Mutating a minibinder against a Bacillaceae HEPN domain

The site on this HEPN domain-containing protein from Bacillaceae poses a problem of mixed chemistry. Its largely helical surface combines a patch of small polar and nonpolar side chains with a stretch rich in lysine and arginine, interrupted by acidic residues. A binder must fit both while making up for the water it strips from charged groups. All structures and binding effects described here are computed predictions, not measurements.

Target sequence: MFDWHKYLNLAQELSEKDDEEFKRSAISRAYYSAYCNARNFLESKGLGLIPGKKNDHQAIWNAFSKLKGADLVSIATTGDRLKQKRKKADYDDRINNLDKITKRAITEAETINSIINENL

Starting binder sequence: SKNKTPKELLVEALDTEAFQIADKLSTFAKMIYLAGSPQAERVTEIYDQVEDLDNQVLATNDPEEIKAIIAELKEREAMLEEIEAQD

Folding the sequences together gives this model.
């Protein structure tokens, strides 16, 4: 089974490179590291989405708001923010403060993965 | 990469503080809303203001602007604490 933490490691490496395509790629890899770990966490707890919604990114993050514990609820808000940064990185022709956005995206993914690991 | 200037280090520290406060407040507001607060409309307005303040932090590298945004965030923290106490 692929270890989605490897995408976070890749994001960290890419973020240290100067060119914009590396930083944009770092944001995208950080997002998918967190998203896939979050999806797998919900599935492992019997909280997976119904068929037809399993690829609904918003539904995955929203599902965490229904869990007990401030840490798990915070994944919903952090995941929403990271998703918006990924959308900017993947689709926006111009991004202001890309270096700051990249560092934030990596921190958000680290936070999500850490909370998931603590609740396994 | 180059050594960071004192201004760059200050901006990073302020950005980290602003990020941590905004994240805490978004979660706090969401938990108040999900608990069924009778002030749900006011809580939603505060949640949206926190999101806008975080976006303003992302748009600036001026430490004085970030400090002002942190003060705005702390005011929203007090508002959420008041709502929770009233609920």

The 87-residue binder starts with helix 1 running from target Lys100 and Arg104, past Arg81, to the patch around Val73. Helix 2 and the following loop meet target Arg81, Arg104, Lys100 and Asn97. Each round mutates the best design so far.

Round 1. Benchmarked against the starting design, Glu41→Ala in helix 2 ranks about equally for predicted binding. Neither side chain makes steady contact with the target, so removing this charge appears to matter little. The mutation is not kept.

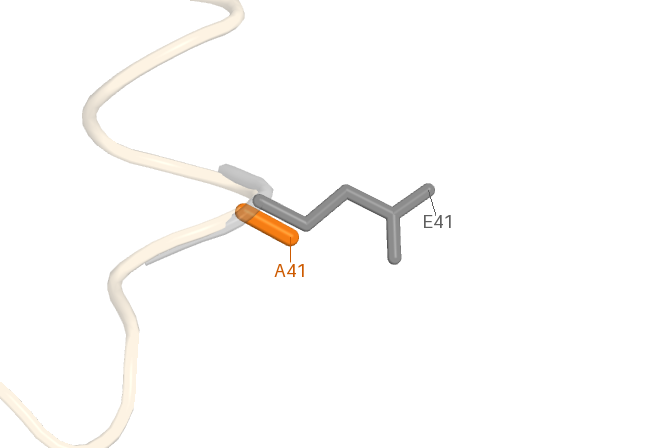
Glu41→Ala, with the old side chain gray and the new one orange; target residues, blue in the close-ups, are too distant to appear here. Dashes in these pictures mark polar contacts in a single prediction; the text goes by what most predictions agree on, which may be fewer bonds.

Round 2. Tyr47→Gln in helix 2 likely ties on predicted binding and is set aside. The tyrosine only grazes target Thr77, and glutamine finds no steady partner. Binder Ser26 also loses its hydrogen bond to target Arg81, apparently at little cost.

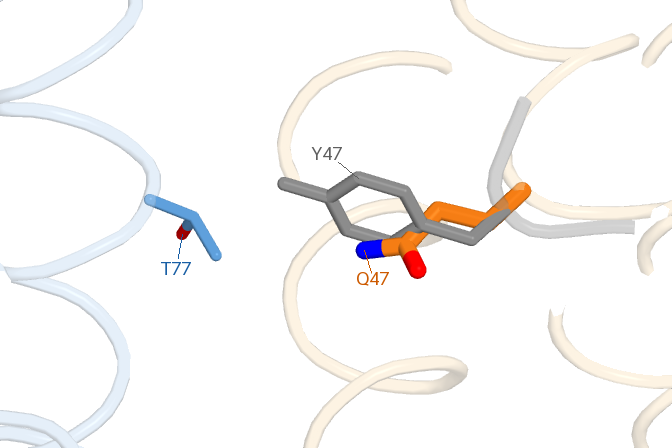
Tyr47→Gln beside target Thr77.

Round 3. Leu58→Trp in helix 2 may render the binder less potent, by prediction, and is dropped. Leucine rests against target Lys100 and Arg104, whose hydrocarbon stems offer nonpolar surface. Tryptophan keeps the backbone hydrogen bond to target Asn97 but lies against Lys88 and Ile101 instead, and binder Asp15 loses its salt bridge to target Arg104. The ring may be too bulky for the leucine's place.

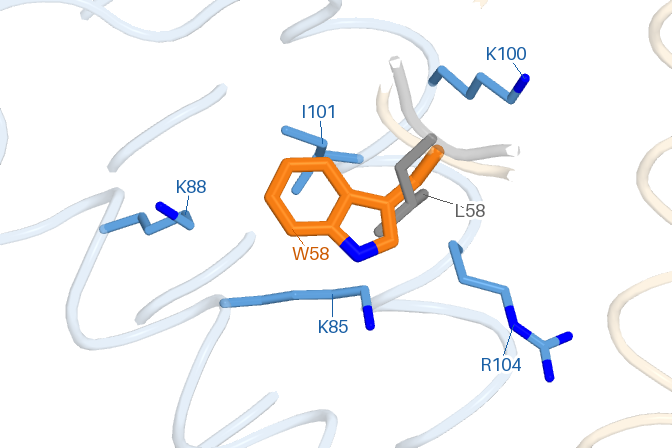
Leu58→Trp among target Lys85, Lys88, Lys100, Ile101 and Arg104.

Round 4. The Lys30→Gly mutant is expected to bind less avidly than the starting design, which stays in place. The helix 1 lysine lies across target Val73 and Thr77, whereas glycine has no side chain to cover them. Lost packing probably explains the result, and glycine may also loosen the helix.

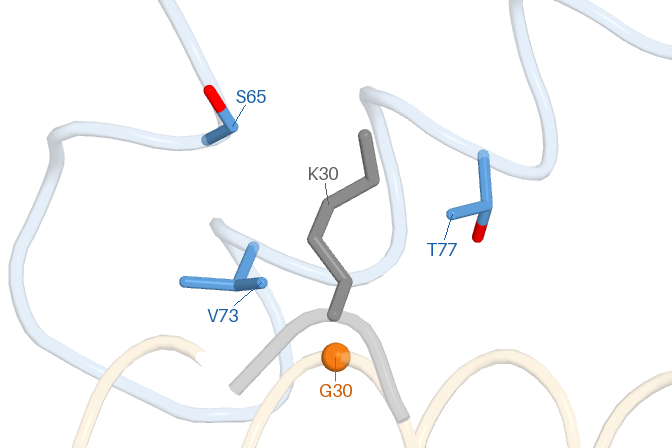
Lys30→Gly opposite target Ser65, Val73 and Thr77.

Round 5. Asn61→Thr, in the loop after helix 2, looks like a step backward in predicted binding and is discarded. Asparagine hydrogen-bonds to target Asn97, which threonine only brushes. The shorter, branched side chain probably cannot place its polar group within reach.

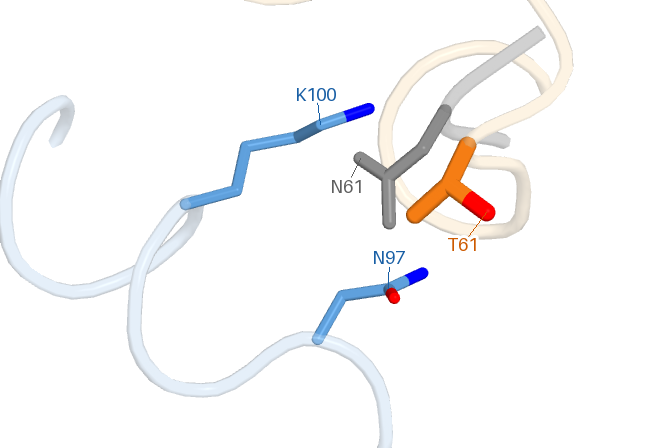
Asn61→Thr near target Asn97 and Lys100.

Round 6. Ala13→Lys in helix 1 ranks higher than the starting design for predicted binding and is carried forward. Neither residue has a steady target contact. Binder Thr27 gains packing against target Ala70 and loses its hydrogen bond to Thr77, while binder Leu58 slips off target Lys100. These shifts do not clearly explain the gain.

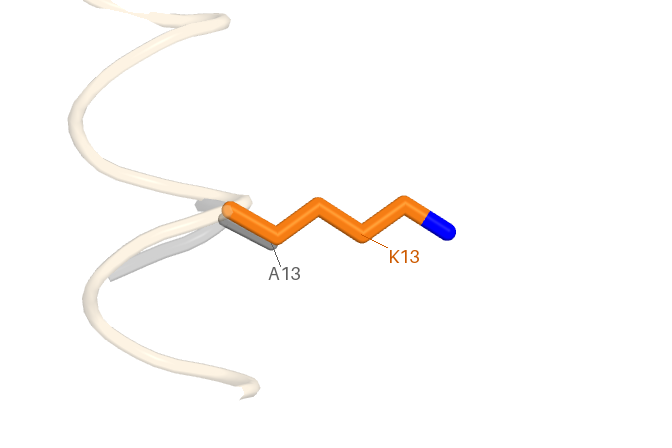
Ala13→Lys, with no target residue close enough to show.

Round 7. Against the best design so far, Asp15→Gln in helix 1 likely loses on predicted binding and is not kept. Aspartate sits against target Lys100 and forms a salt bridge with it, while neutral glutamine makes only glancing contact. Binder Asp23 gains a salt bridge to target Arg104, but this apparently cannot replace the charge pair at position 15.

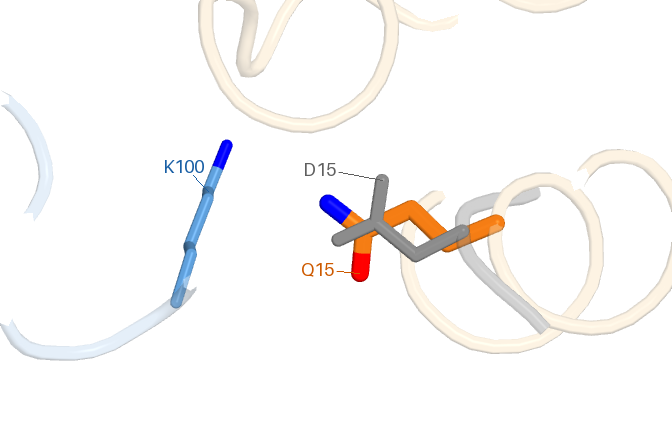
Asp15→Gln beside target Lys100.

Round 8. Together, Glu8→Asp in helix 1, Pro38→Lys in a loop and Glu41→Ala in helix 2 may render the binder more potent, according to the prediction, and all three are carried forward. None of these positions touches the target steadily, before or after, and binder Tyr47 loses its packing against target Thr77. The contacts leave the gain unexplained. Glu41→Ala alone was neutral in round 1, but no single mutation can be credited.

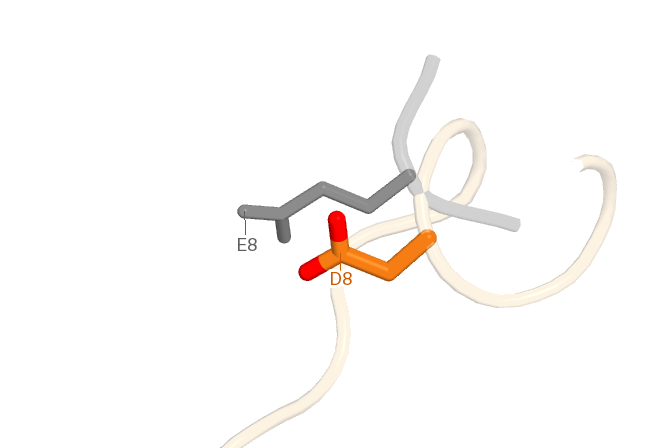
Glu8→Asp, with no target residue close enough to show.

Round 9. The mutant combining Ala22→Gly, Asp23→Glu and Thr27→Ser, all in helix 1, is predicted to bind far less avidly and is dropped. Position 22 loses its backbone hydrogen bond to target Arg81. Glu23 forms a salt bridge with that arginine but approaches the like charge of target Glu108, and binder Asp54 loses its own bridge to Arg81. Thr27 had engaged target Ala70, Val73, Ser74 and Thr77, whereas serine, lacking the methyl group, retains only Ser74. Thinner packing and rearranged charge pairs could both contribute.

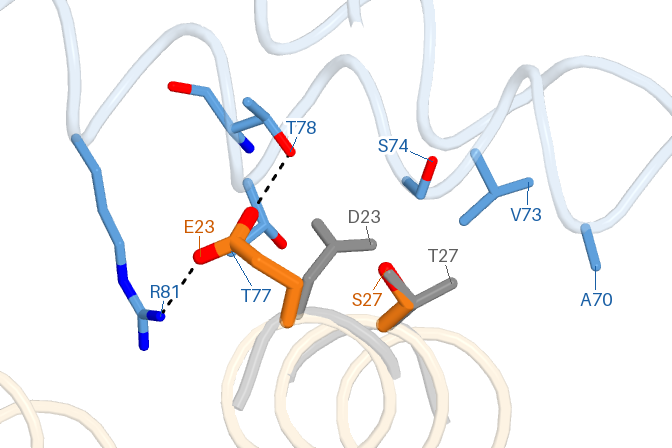
Asp23→Glu and Thr27→Ser facing target Ala70, Val73, Ser74, Thr77, Thr78 and Arg81.

Round 10. The combination of Asp15→Ala in helix 1, Glu51→Lys in helix 2 and Thr60→Ser in the following loop looks like a setback in predicted binding and is set aside. Alanine gives up the aspartate's salt bridges to target Lys100 and Arg104. Lys51 gains one to target Asp80, and Ser60 preserves the backbone hydrogen bond to Lys100. Losing Asp15 is a plausible cause given round 7, although this variant does not isolate it.

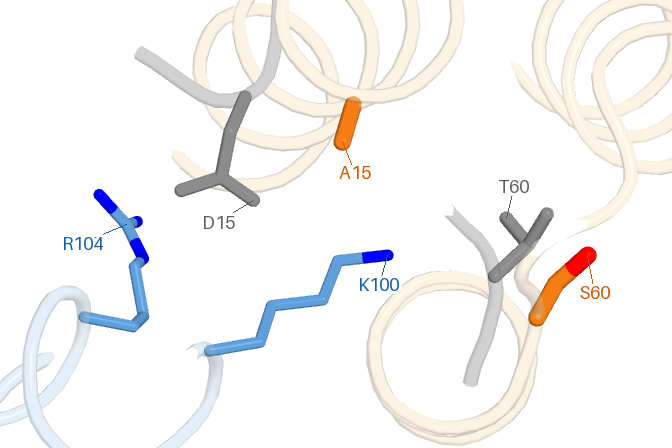
Thr60→Ser and Asp15→Ala near target Lys100 and Arg104.

Round 11. Benchmarked against the best design so far, Lys30→Phe ranks far lower for predicted binding and is discarded. The ring keeps the lysine's contacts with target Ser65 and Thr77 but loses Val73, as does neighboring binder Met31. Taken with the glycine result, this suggests that the patch suits a long, flexible side chain, and that nonpolar bulk alone is insufficient.

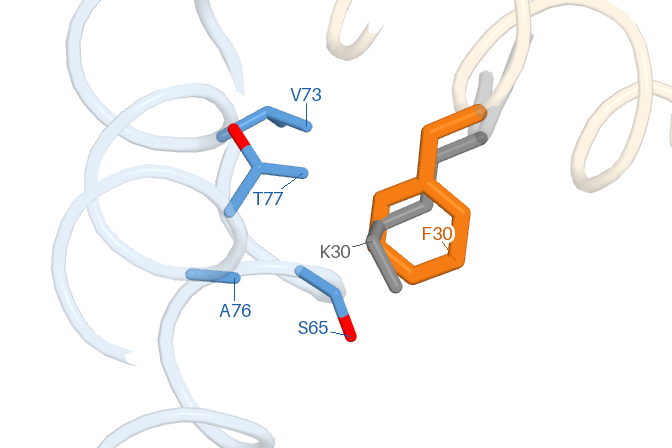
Lys30→Phe opposite target Ser65, Val73, Ala76 and Thr77.

Round 12. Ala59→Glu at the end of helix 2 likely loses on predicted binding and is not kept. Alanine has only slight contact with target Asn97. Glutamate adds a hydrogen bond to target Asn96, while binder Thr27 loses contact with target Val73. The new bond may not repay the cost of partly desolvating a carboxylate that forms no salt bridge.

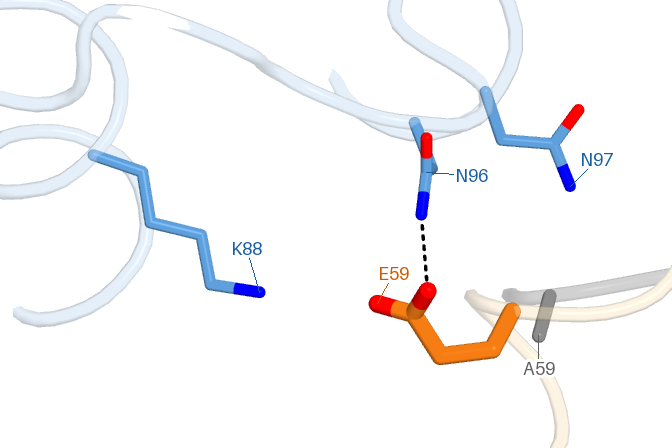
Ala59→Glu near target Lys88, Asn96 and Asn97.

Round 13. Asp54→Glu in helix 2 is predicted to render the binder far more potent and is carried forward. Both acids form salt bridges with target Arg81 and Arg104, so the extra methylene may allow better geometry, despite bringing the charge near target Glu108. Glutamate also generally suits helices better. Elsewhere, binder Asp23 trades target Thr78 for a salt bridge to Arg104, binder Lys30 hydrogen-bonds to target Ser65, and binder Leu34 meets target Val73. Binder Phe19 loses target Thr107 and Glu108, as it did in rounds 3, 7 and 10, so that loss alone does not foretell an outcome.

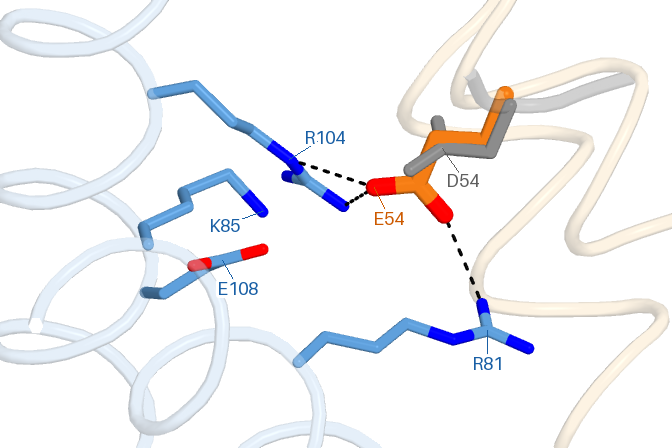
Asp54→Glu among target Arg81, Lys85, Arg104 and Glu108.

Round 14. The Asp23→Ala mutant is expected to bind about as avidly as the best design so far and is set aside. The helix 1 salt bridge to target Arg104 disappears, while binder Ser26, Thr27 and Lys30 gain contacts with target Thr77. These may compensate, or the bridge may be redundant because binder Glu54 already pairs with that arginine.

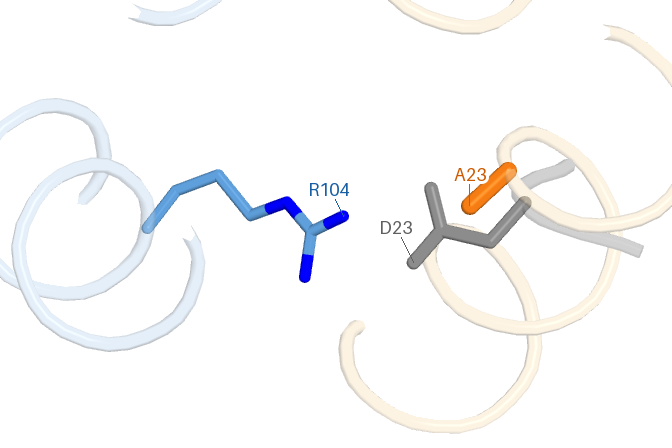
Asp23→Ala beside target Arg104.

Round 15. Glu54→Tyr looks like a wash in predicted binding, and glutamate stays. Tyrosine gives up the salt bridges but lies against target Arg81 and hydrogen-bonds to Lys85 and Glu108, removing the like-charge contact with the latter. Binder Asp23 picks up a salt bridge to target Arg81. Since tyrosine matches glutamate, which outranks aspartate, reach may matter more here than charge alone.

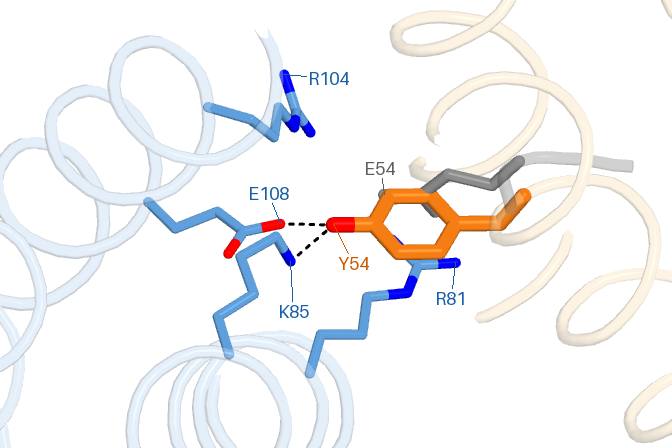
Glu54→Tyr among target Arg81, Lys85, Arg104 and Glu108.

Round 16. The variant with Asp15→Arg and Ser26→His in helix 1 and Ile66→Leu in helix 3 ranks far lower for predicted binding and is dropped. No reliable bound arrangement emerges, so its contacts are unknown. Previously, Asp15 paired with target Lys100, Ser26 hydrogen-bonded to target Arg81, and Ile66 only grazed Lys100. Arginine could repel that lysine and histidine could crowd Arg81, but the effects cannot be separated.

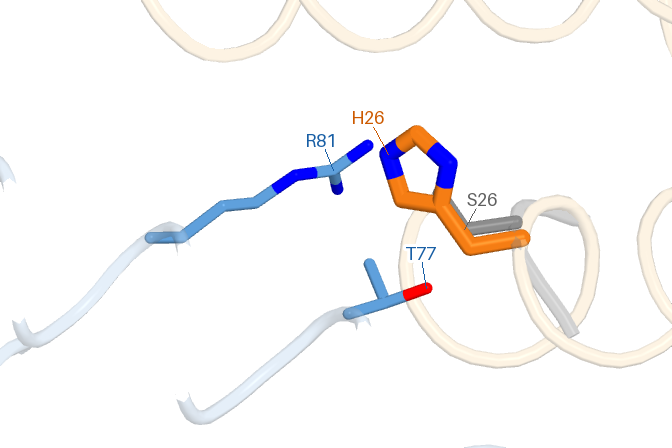
Ser26→His near target Thr77 and Arg81, with the variant laid onto the earlier design's pose.

Round 17. Leu34→Arg in helix 1 likely ties on predicted binding and is not kept. Leucine rests on target Val73, while arginine hydrogen-bonds to the backbone of target Ser65, Lys66 and Leu67. Binder Met31 also loses contact with target Ala70. The polar gains seem roughly to balance the lost nonpolar packing.

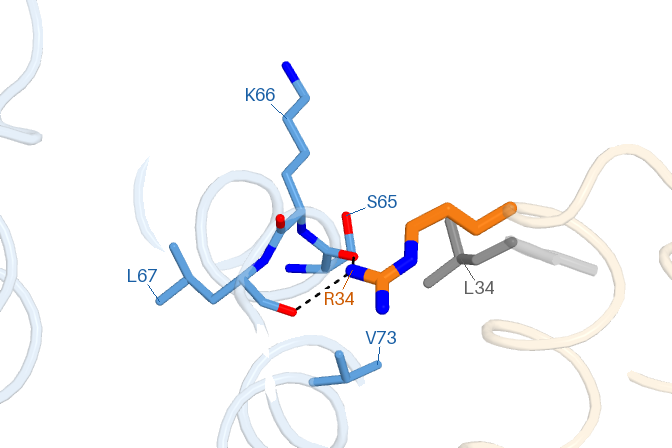
Leu34→Arg near target Ser65, Lys66, Leu67 and Val73.

Round 18. Ala59→Gln may leave predicted potency about unchanged, and alanine stays. Glutamine keeps the backbone hydrogen bond that alanine now makes to target Asn96 and adds one through its side chain, without evident benefit. The neutral amide appears better tolerated than the glutamate of round 12, although the parent designs differ.

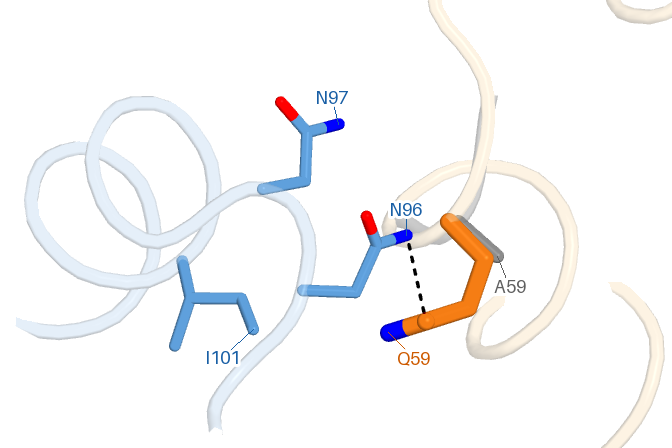
Ala59→Gln near target Asn96, Asn97 and Ile101.

Round 19. The Leu58→Met mutant should, by prediction, bind much as the best design so far does, and it is set aside. Methionine keeps the backbone hydrogen bond to target Asn97 and the packing against Arg104, exchanging Lys100 and Ile101 for Lys85. A flexible chain close to leucine in size seems to fit where tryptophan fares worse.

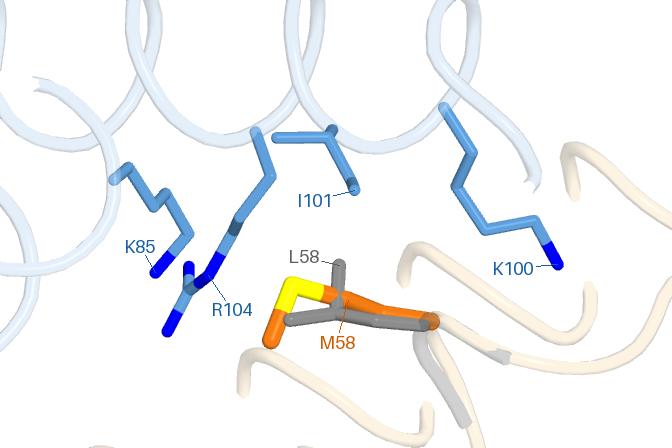
Leu58→Met among target Lys85, Lys100, Ile101 and Arg104.

The best design overall is that of round 13, carrying Glu8→Asp, Ala13→Lys, Pro38→Lys, Glu41→Ala and Asp54→Glu. It ranks far above the starting design for predicted binding, and its interface is modelled with confidence.

Final binder sequence: SKNKTPKDLLVEKLDTEAFQIADKLSTFAKMIYLAGSKQAARVTEIYDQVEDLENQVLATNDPEEIKAIIAELKEREAMLEEIEAQD

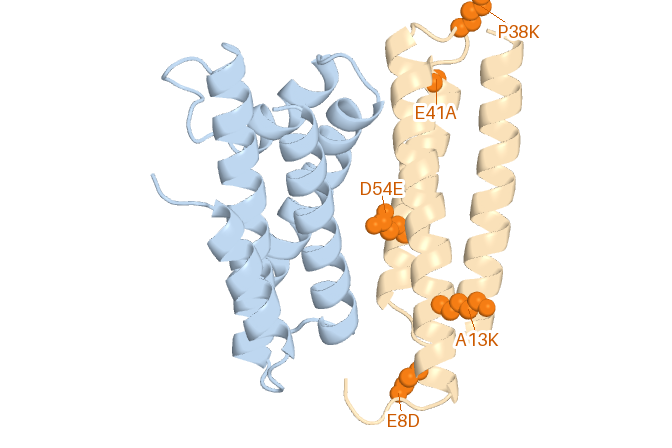
The final complex, with the target pale blue, the binder pale orange and the side chains that differ from the start as orange spheres.

For this target, the predictions favor an acid at binder position 15, paired with target Lys100, and a long side chain at position 54 that reaches target Arg81, with glutamate and tyrosine performing about equally. They favor a medium-sized nonpolar residue, leucine or methionine, at 58 against target Arg104, and asparagine at 61 beside target Asn97. Backbone hydrogen bonds from binder residues 57 to 60 support this end of the interface. Over the patch around target Val73, they favor lysine at binder position 30, flanked in the final model by Thr27 and Met31. Binder positions 23, 34 and 47 tolerate the single replacements tried.

The predictions argue against removing the charge at binder position 15, and against glycine or phenylalanine at 30, tryptophan at 58, glutamate at 59 and threonine at 61. An added hydrogen bond or salt bridge does not by itself ensure better predicted binding, while positions outside the interface can improve it for reasons the contacts do not reveal.